Side-chain substitutions in a minibinder for a DNA-deoxyinosine glycosylase

The site on this Bacillota DNA-deoxyinosine glycosylase posed a problem of mixed chemistry. Glycines left stretches of backbone exposed beside nonpolar side chains, arginines and lysines, so a binder faced hydrogen-bonding groups, greasy surface and positive charge close together. The structures described here were modelled, and every effect on binding is a prediction drawn from them, not a measurement.

Target sequence: MDRIEAFEPIFGENPKILILGSMPSVKSLENMEYYGHGRNQFWRIMGDLFGFDRYDDYDLRKRMIIENNIALWDVIASCERKGSLDRDIKNAKYNDIIGFIKDNPSIDKIVLNGGKAGGIYRKQFAAYLPHLESFVLYSTSPANAIPYERKYEQWKTIKDWGINDGL

Starting binder sequence: QEPILGGISDESLEEWMEFEDRREELDEKVEAIKDPEARERGRRLLARLQEEFWDFLLRLQASQ

Here is the predicted structure of the unmutated complex.
């Protein structure tokens, strides 16, 4: 069983929202893009919220979420896995989420993309970060086959969380 | 009708994690179906299962 490594975090100078997944899919790792599976709805949701197209260049899409004060990472840093399924993950090592928050104190909200990310965060990190609100949202994974509109209605809740109150 | 933001119990979240694992396994099987019409029927059945799971989860959460 091969050992795989997740991505480095994406963030700007003053992120307000940290979005955490569990571990990148095989397709995301092949494409070297967060949420890079063609059926993953993450970039469609972000584009509909923040005014870009899901098929825009990856560097543009990253800049758009950074400009909206969103950081991306995953809870798992490395693991052994024989496919894309979260249930196949063995011997996980977690990312230093606590250290990342310390280095980025502007973060005041944690968004967990799906129940696996949510469960790991709650078990491993939440007790050490009592000042942060955390929210477990519908997974954007293609395995979560509910209609896009249901996912979007939940995810749009985050739209204004990155706004600077000063304008 | 949108679910549980910030208030989900440990029990409900554990049920959610277990459901996601099972759902992913079923999704792989459905996507492997070669006949496009059968594959689409499988997708619709899984979507209904997901909806029914959310109803269950909300009731479980309310009981706690």
């Amino acid at each position: 069983m091969d050992r795989i490594e997740a991505f480095e975090p994406i963030f700007g100078e003053n992120p307000k929202i940290l979005i955490l997944g569990s571990m990148p899919s095989v397709k995301s790792l092949e494409n070297m893009e967060y949420y890079g599976h063609g059926r993953n709805q993450f970039w469609r949701i972000m584009g509909d919220l923040f005014g870009f197209d899901r098929y825009d260049d990856y560097d543009l899409r990253k800049r758009m979420i950074i400009e909206n004060n969103i950081a991306l990472w995953d809870v798992i840093a490395s693991c052994e896995r024989k496919g894309s399924l979260d249930r196949d993950i063995k011997n996980a090592k977690y990312n230093d989420i606590i250290g990342f928050i310390k280095d980025n104190p502007s973060i005041d909200k944690i968004v967990l993309n799906g129940g696996k990310a949510g469960g790991i965060y709650r078990k491993q990190f939440a007790a050490y970060l009592p000042h942060l609100e955390s929210f477990v949202l519908y997974s954007t994974s293609p395995a979560n086959a509910i209609p896009y509109e249901r996912k979007y209605e939940q995810w749009k809740t985050i739209k204004d969380w990155g706004i600077n109150d000063g304008l | 009708q949108e679910p549980i933001l910030g208030g989900i119990s440990d029990e409900s979240l554990e049920e959610w994690m277990e459901f996601e694992d099972r759902r992913e396994e079923l999704d792989e099987k459905v996507e492997a179906i070669k006949d496009p019409e059968a594959r689409e029927r499988g997708r619709r059945l899984l979507a209904r299962l997901q909806e029914e799971f959310w109803d269950f989860l909300l009731r479980l959460q309310a009981s706690q």

The 64-residue binder met the target with an N-terminal loop and two helices. The loop lay against the target's Y138, Q154 and T157. The first helix ran from the target's R122, past G115, to R87 and A143, and the second reached its Y138, I146 and R150.

1. Predicted affinity for L to Q at position 5 was compromised. In the binder's loop, L5 had rested against the target's T157, whereas glutamine only grazed the strand from F135 to L137 and nearby Q154. Trading a nonpolar contact for a loosely placed amide probably accounted for the loss. The starting sequence remained the working design.

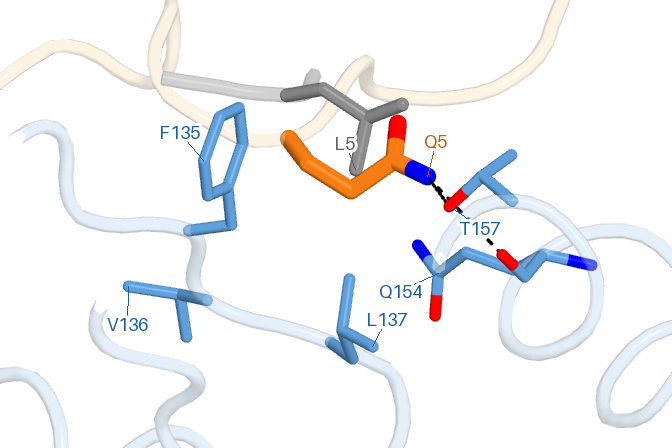
L to Q at position 5, with the old side chain in gray, the new one in orange, and target residues F135, V136, L137, Q154 and T157 in blue. The close-ups each come from a single predicted structure, whose polar contacts are dashed; the text counts only contacts that most of the models share.

2. D to Q at position 10, D to F at position 21 and E to K at position 51, all within the binding region, were predicted to disfavor binding strongly. The binder's D10 and E51 had formed salt bridges with the target's R122 and R150, and its D21 had lain against R87. The variant could not be placed reliably and was dropped. Removing acids that faced arginines plausibly hurt, but no single substitution could be blamed.

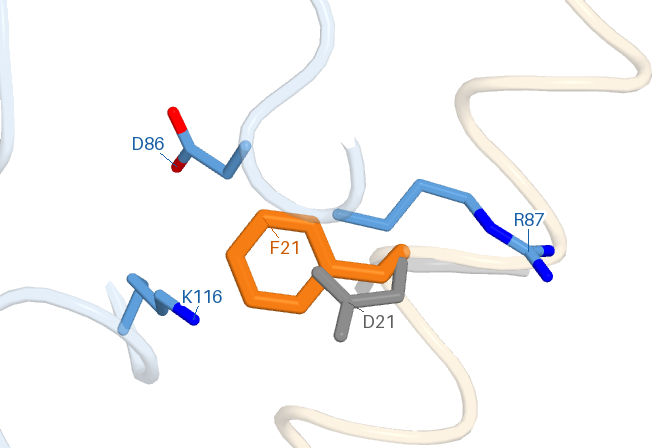
D to F at position 21, with the variant laid onto the earlier pose beside target residues D86, R87 and K116.

3. Applied to the working design, E to I at position 20 strongly disfavored predicted binding. The binder's E20, in the first helix, had sat against the target's G114 and G115 and hydrogen-bonded to the backbone of G115 and K116. Isoleucine gave no dependable pose. A carboxylate suits exposed backbone amides, and a hydrocarbon side chain's inability to accept their hydrogen bonds was the likely cause. E20 stayed.

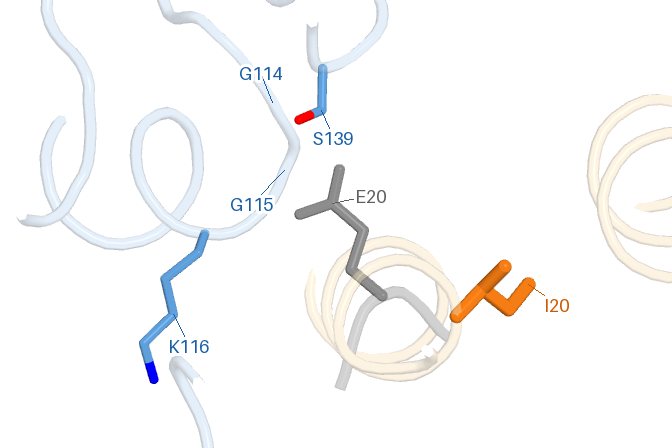
E to I at position 20, with the variant overlaid on the earlier pose near target residues G114, G115, K116 and S139.

4. L to F at position 5, G to Q at position 6 and W to F at position 54: a better binder, by prediction. In the binder's loop, F5 met the target's Y138 where leucine had met T157, and Q6 settled against the target's F135, which glycine had hardly reached. In the second helix, F54 kept tryptophan's contact with the target's Y138 and added I146. The binder's I4 also gained the target's L137, and its D55 paired with R150. Closer nonpolar packing may have explained the gain, though the individual shares were unknown. All three substitutions were carried forward.

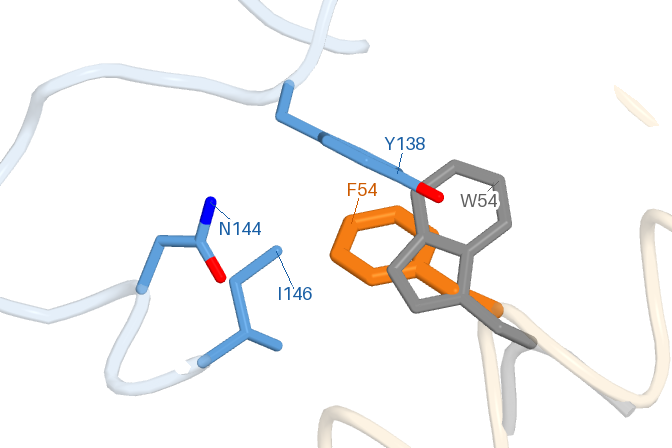
W to F at position 54, with target residues Y138, N144 and I146.

5. For binding to the target, D to W at position 10, E to Y at position 24 and F to Y at position 54 were together predicted to be highly detrimental. The replaced residues had, respectively, paired with the target's R122, hydrogen-bonded to its D86 backbone, and covered its Y138 and I146. With no trustworthy model of the new complex, the damage could not be traced to one site. None was kept.

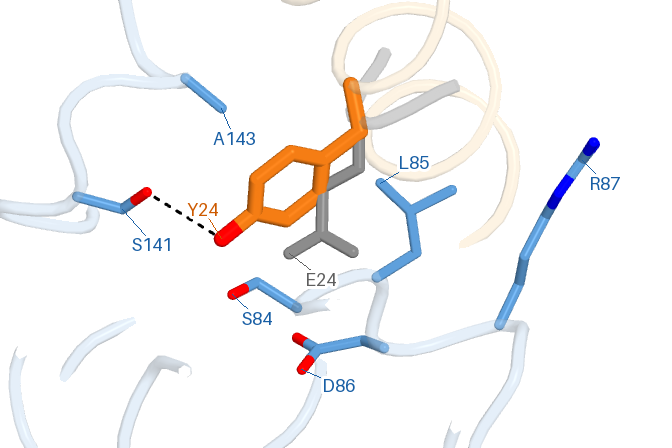
E to Y at position 24, with target residues L85, D86, R87, S141 and A143.

6. Modelled affinity for I to H at position 8 was severely compromised. The binder's I8 had hydrogen-bonded through its backbone to the target's R122, while histidine made only glancing contact with that arginine. Because the bond had come from the main chain, the effect was presumably indirect, with the branched nonpolar side chain helping to hold the loop in position. I8 was retained.

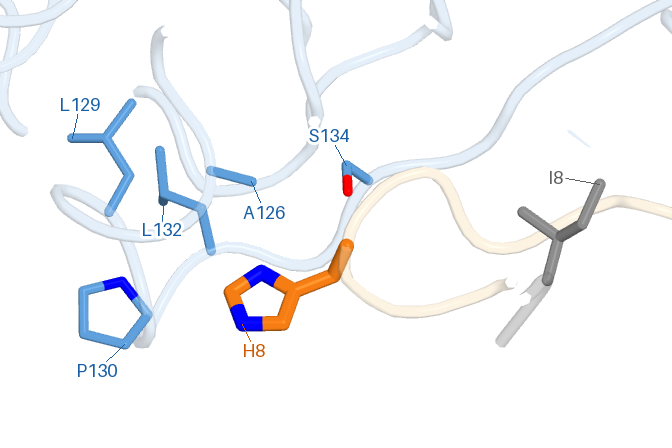
I to H at position 8, with the old binder laid onto the new pose near target residues A126, L129, P130, L132 and S134.

7. D to E at position 10, E to M at position 24 and D to E at position 55, within the binding region, disfavored computed binding. The binder's E10 and E55 did not reproduce the aspartates' salt bridges to the target's R122 and R150, and its M24 lacked the hydrogen bond to the target's D86 backbone. Preserving a charge thus did not preserve its pairing, although this step could not show which loss mattered. The set was discarded.

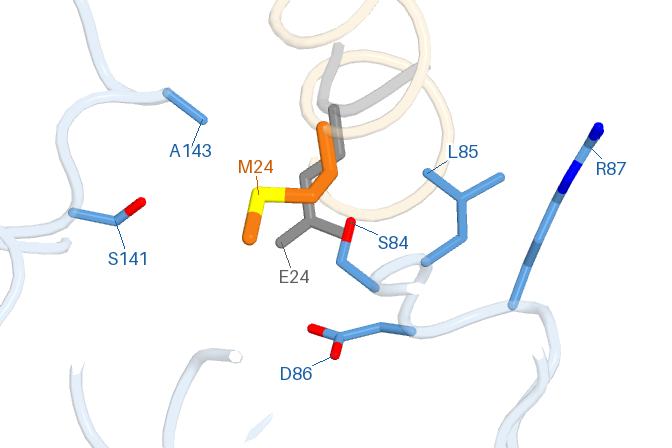
E to M at position 24, with target residues L85, D86, R87, S141 and A143.

8. Applied to the working design, E to L at position 31 was predicted to disfavor binding sharply. The binder's E31, late in the first helix, had only brushed the target's R39, yet the leucine variant had no reliable placement. So faint a contact did not explain so large an effect, though longer-range attraction to the arginine may have contributed. E31 stayed.

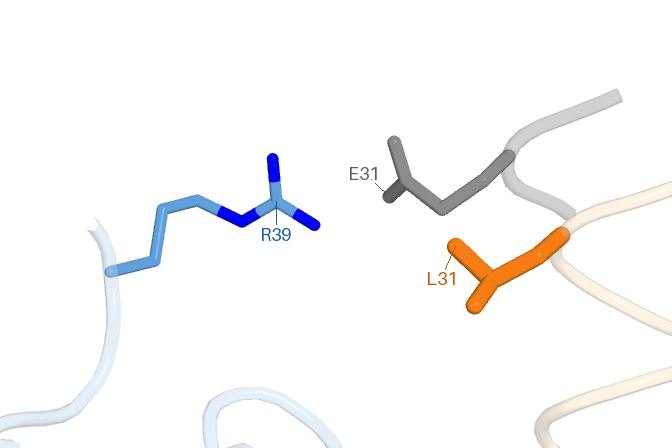
E to L at position 31, with target residue R39.

9. Q to I at position 6, E to W at position 20 and F to Y at position 54: a far worse predicted binder. The old residues had contacted the target's F135, its backbone around G115, and its Y138 and I146, and the new contacts could not be established. Losing the binder's E20 might have sufficed, as step 3 suggested, but the other substitutions were not cleared. The working design stood.

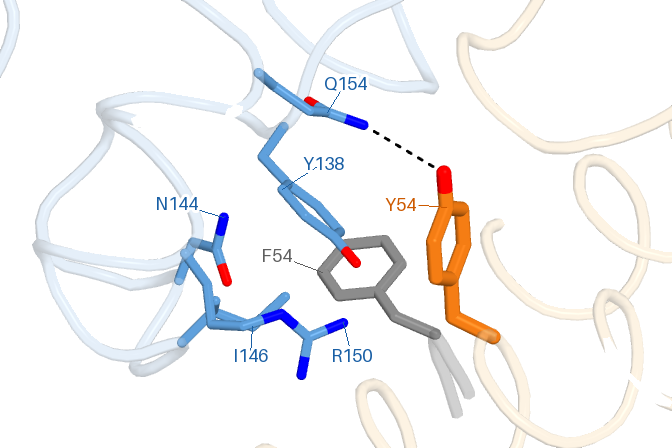
F to Y at position 54, with target residues Y138, N144, I146, R150 and Q154.

10. For binding to the target, F to V at position 54 was computed to be roughly neutral. Valine still touched the target's Y138 but no longer reached I146. Elsewhere, the binder's Q50 gained a hydrogen bond to the target's N144, while the first helix lost contacts with the target's V136, K123 and K116. An aromatic ring therefore seemed dispensable here, but without a gain F54 was kept.

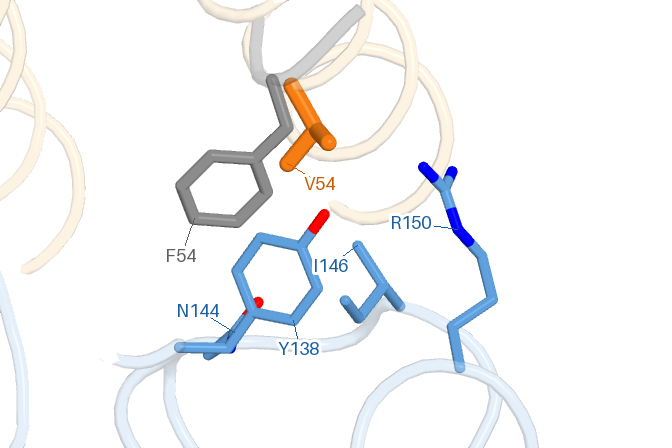
F to V at position 54, with target residues Y138, N144, I146 and R150.

11. Expected affinity for D to F at position 10 was greatly compromised. The binder's D10 had paired with the target's R122 at the start of the first helix, and the variant found no convincing pose. A bulky, uncharged ring probably suited that polar setting poorly. Aspartate also tends to stabilize the first turn of a helix, which offered another possible reason. D10 remained.

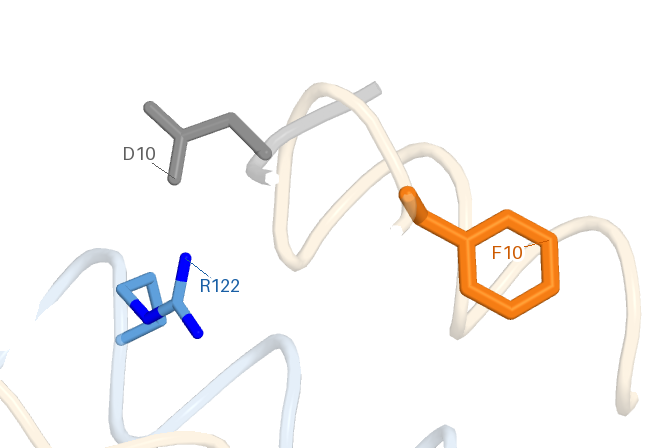
D to F at position 10, with the variant laid onto the earlier pose beside target residue R122.

12. D to F at position 27, within the binding region of the first helix, was predicted to favor binding. Aspartate had lain against the target's A143, and phenylalanine covered both P142 and A143. Proline and alanine side chains offer a carboxylate no partner, so the ring was probably the better match. Nearby, hydrogen bonds from the binder's R23 and E24 shifted to the target's N144 and S141. F27 joined the working design.

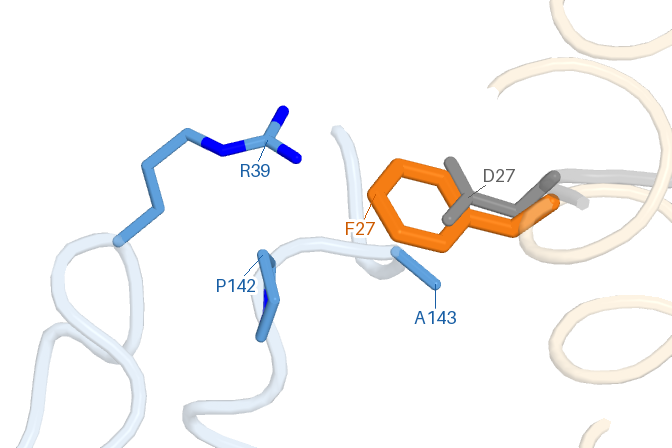
D to F at position 27, with target residues R39, P142 and A143.

13. Applied to the working design, D to L at position 10 disfavored modelled binding. Leucine leaned on the target's R122 but could not form aspartate's salt bridge. The binder's F5 and L13 gained contact with the target's V136, while its I8 lost that contact and its E20 lost G114. Nonpolar contact with the arginine apparently did not make up for the negative charge, and the substitution was dropped.

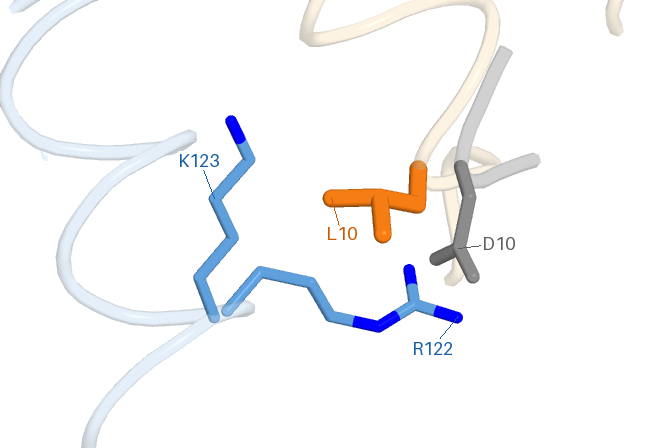
D to L at position 10, with target residues R122 and K123.

14. R to S at position 23: a better binder in the prediction. The binder's R23, in the first helix, had touched the target's A143 and hydrogen-bonded to N144, whereas serine scarcely reached A143. Those local losses did not explain the gain. The binder's L13 and W16 did pick up the target's V136 and Y138, so removing a long cation may have let the helix seat better on an arginine-rich site. S23 was carried forward.

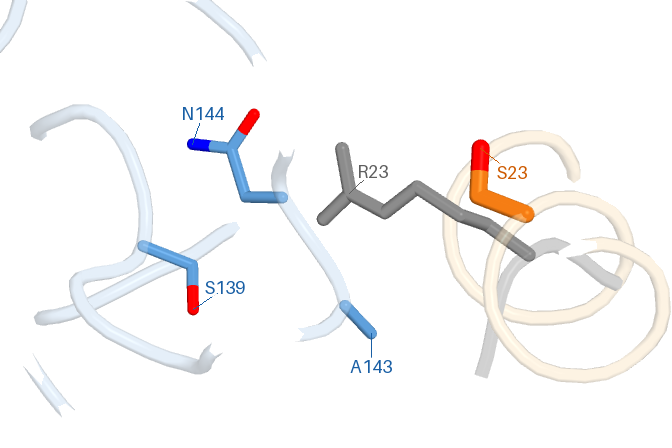
R to S at position 23, with target residues S139, A143 and N144.

15. For binding to the target, W to I at position 16 was predicted to be detrimental. From the first helix, the binder's W16 had spanned the target's G115, V136, L137 and Y138. Isoleucine merely skimmed G115, and the binder's neighboring L13 and E20 also lost packing. The broad indole ring seemed to cover a surface that a smaller hydrophobic group could not. W16 was retained.

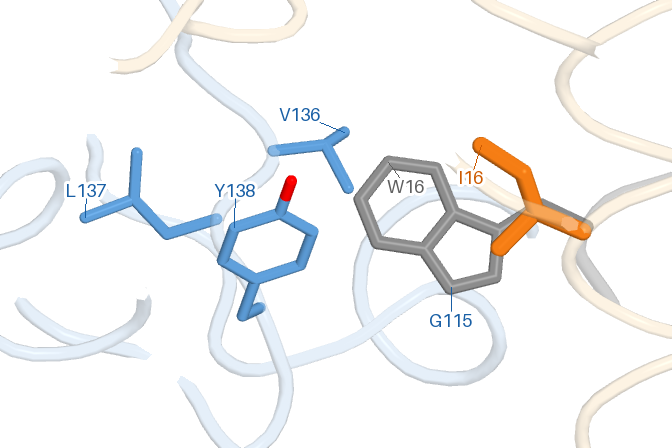
W to I at position 16, with target residues G115, V136, L137 and Y138.

16. Computed affinity for A to R at position 47 was essentially unaltered. In the binder's second helix, alanine had touched the target's A145, and arginine extended that contact to P147. The new charge found no salt-bridge partner, and the position appeared to tolerate a long side chain without rewarding it. The working design kept A47.

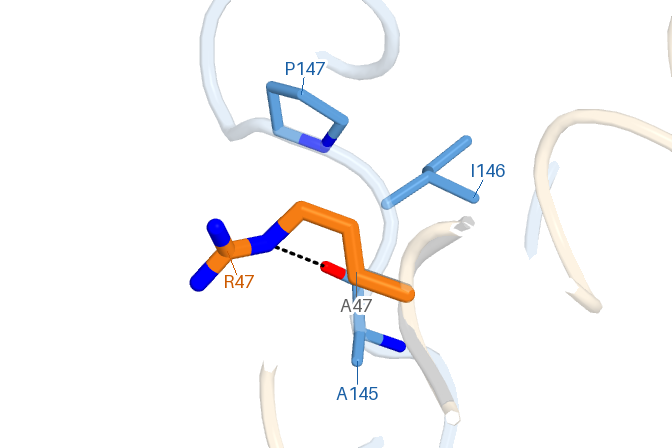
A to R at position 47, with target residues A145, I146 and P147.

17. D to E at position 10, within the binding region, had a roughly neutral influence on predicted binding. Glutamate only grazed the target's R122 in place of aspartate's salt bridge. Set beside the leucine and phenylalanine results, this suggested that negative charge mattered more than exact pairing. It also pointed to position 24 or 55 for the loss in step 7, although the working design had since changed. D10 stayed.

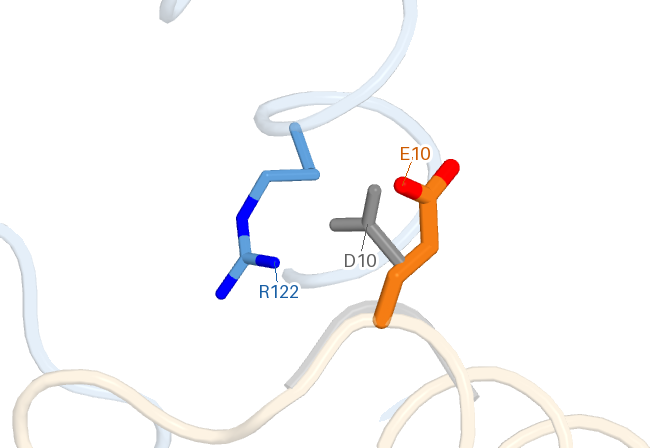
D to E at position 10, with target residue R122.

18. Applied to the working design, M to E at position 17, A to R at position 47 and Q to N at position 50 were together about binding-neutral in the model. The binder's E17 kept the target's G119, lost K116, and took over the salt bridge to K123 from the binder's E14. Its R47 again reached the target's P147. Its shorter N50 stayed against the target's N144 and A145 but lacked glutamine's hydrogen bonds to the A143 and A145 backbone. Gains and losses may have cancelled, and none of the substitutions was adopted.

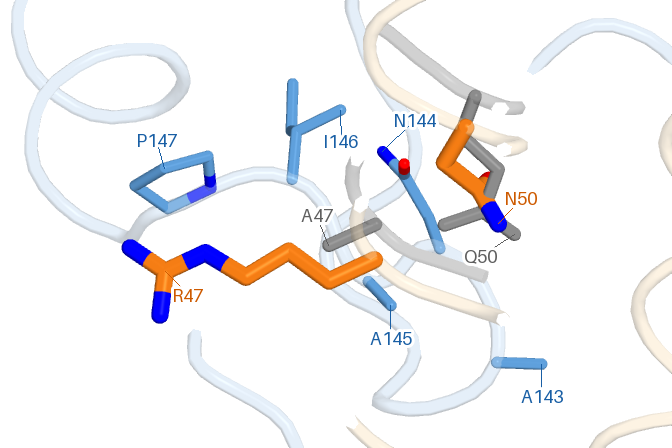
Q to N at position 50 and A to R at position 47, with target residues A143, N144, A145, I146 and P147.

The best design overall came from step 14. It carried L to F at position 5, G to Q at position 6, R to S at position 23, D to F at position 27 and W to F at position 54. It was predicted to bind far better than the start, and its interface was modelled with confidence.

Final binder sequence: QEPIFQGISDESLEEWMEFEDRSEELFEKVEAIKDPEARERGRRLLARLQEEFFDFLLRLQASQ

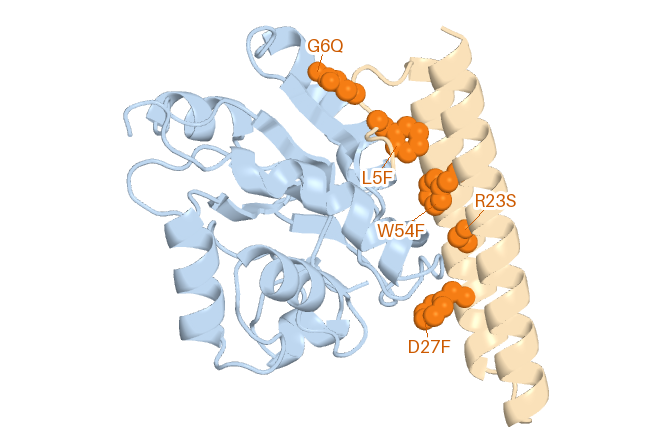
The whole final complex, with the target in pale blue, the binder in pale orange and the side chains that differ from the start as orange spheres.

The predictions favored a binder with aromatic rings on the target's nonpolar patches: tryptophan at position 16 across the target's G115 and V136 to Y138, and phenylalanine at position 27 over its P142 and A143. The binder's F5, Q6 and F54, around the target's F135, Y138 and I146, were favored as a group, and valine served about as well at position 54. Serine was preferred to arginine at position 23, while position 47 accepted either alanine or arginine.

The predictions also favored acids on the binder: glutamate at position 20 for the target's G115 and K116 backbone, aspartate or glutamate at position 10 near its R122, and glutamate at position 31 near its R39. They argued against hydrophobic replacements for those acids, and against glutamine at position 5, histidine in place of isoleucine at position 8, and isoleucine at position 16. The binder's acids at positions 21, 24, 51 and 55 were changed only in combinations, all predicted to bind worse, so the case for keeping each was less certain.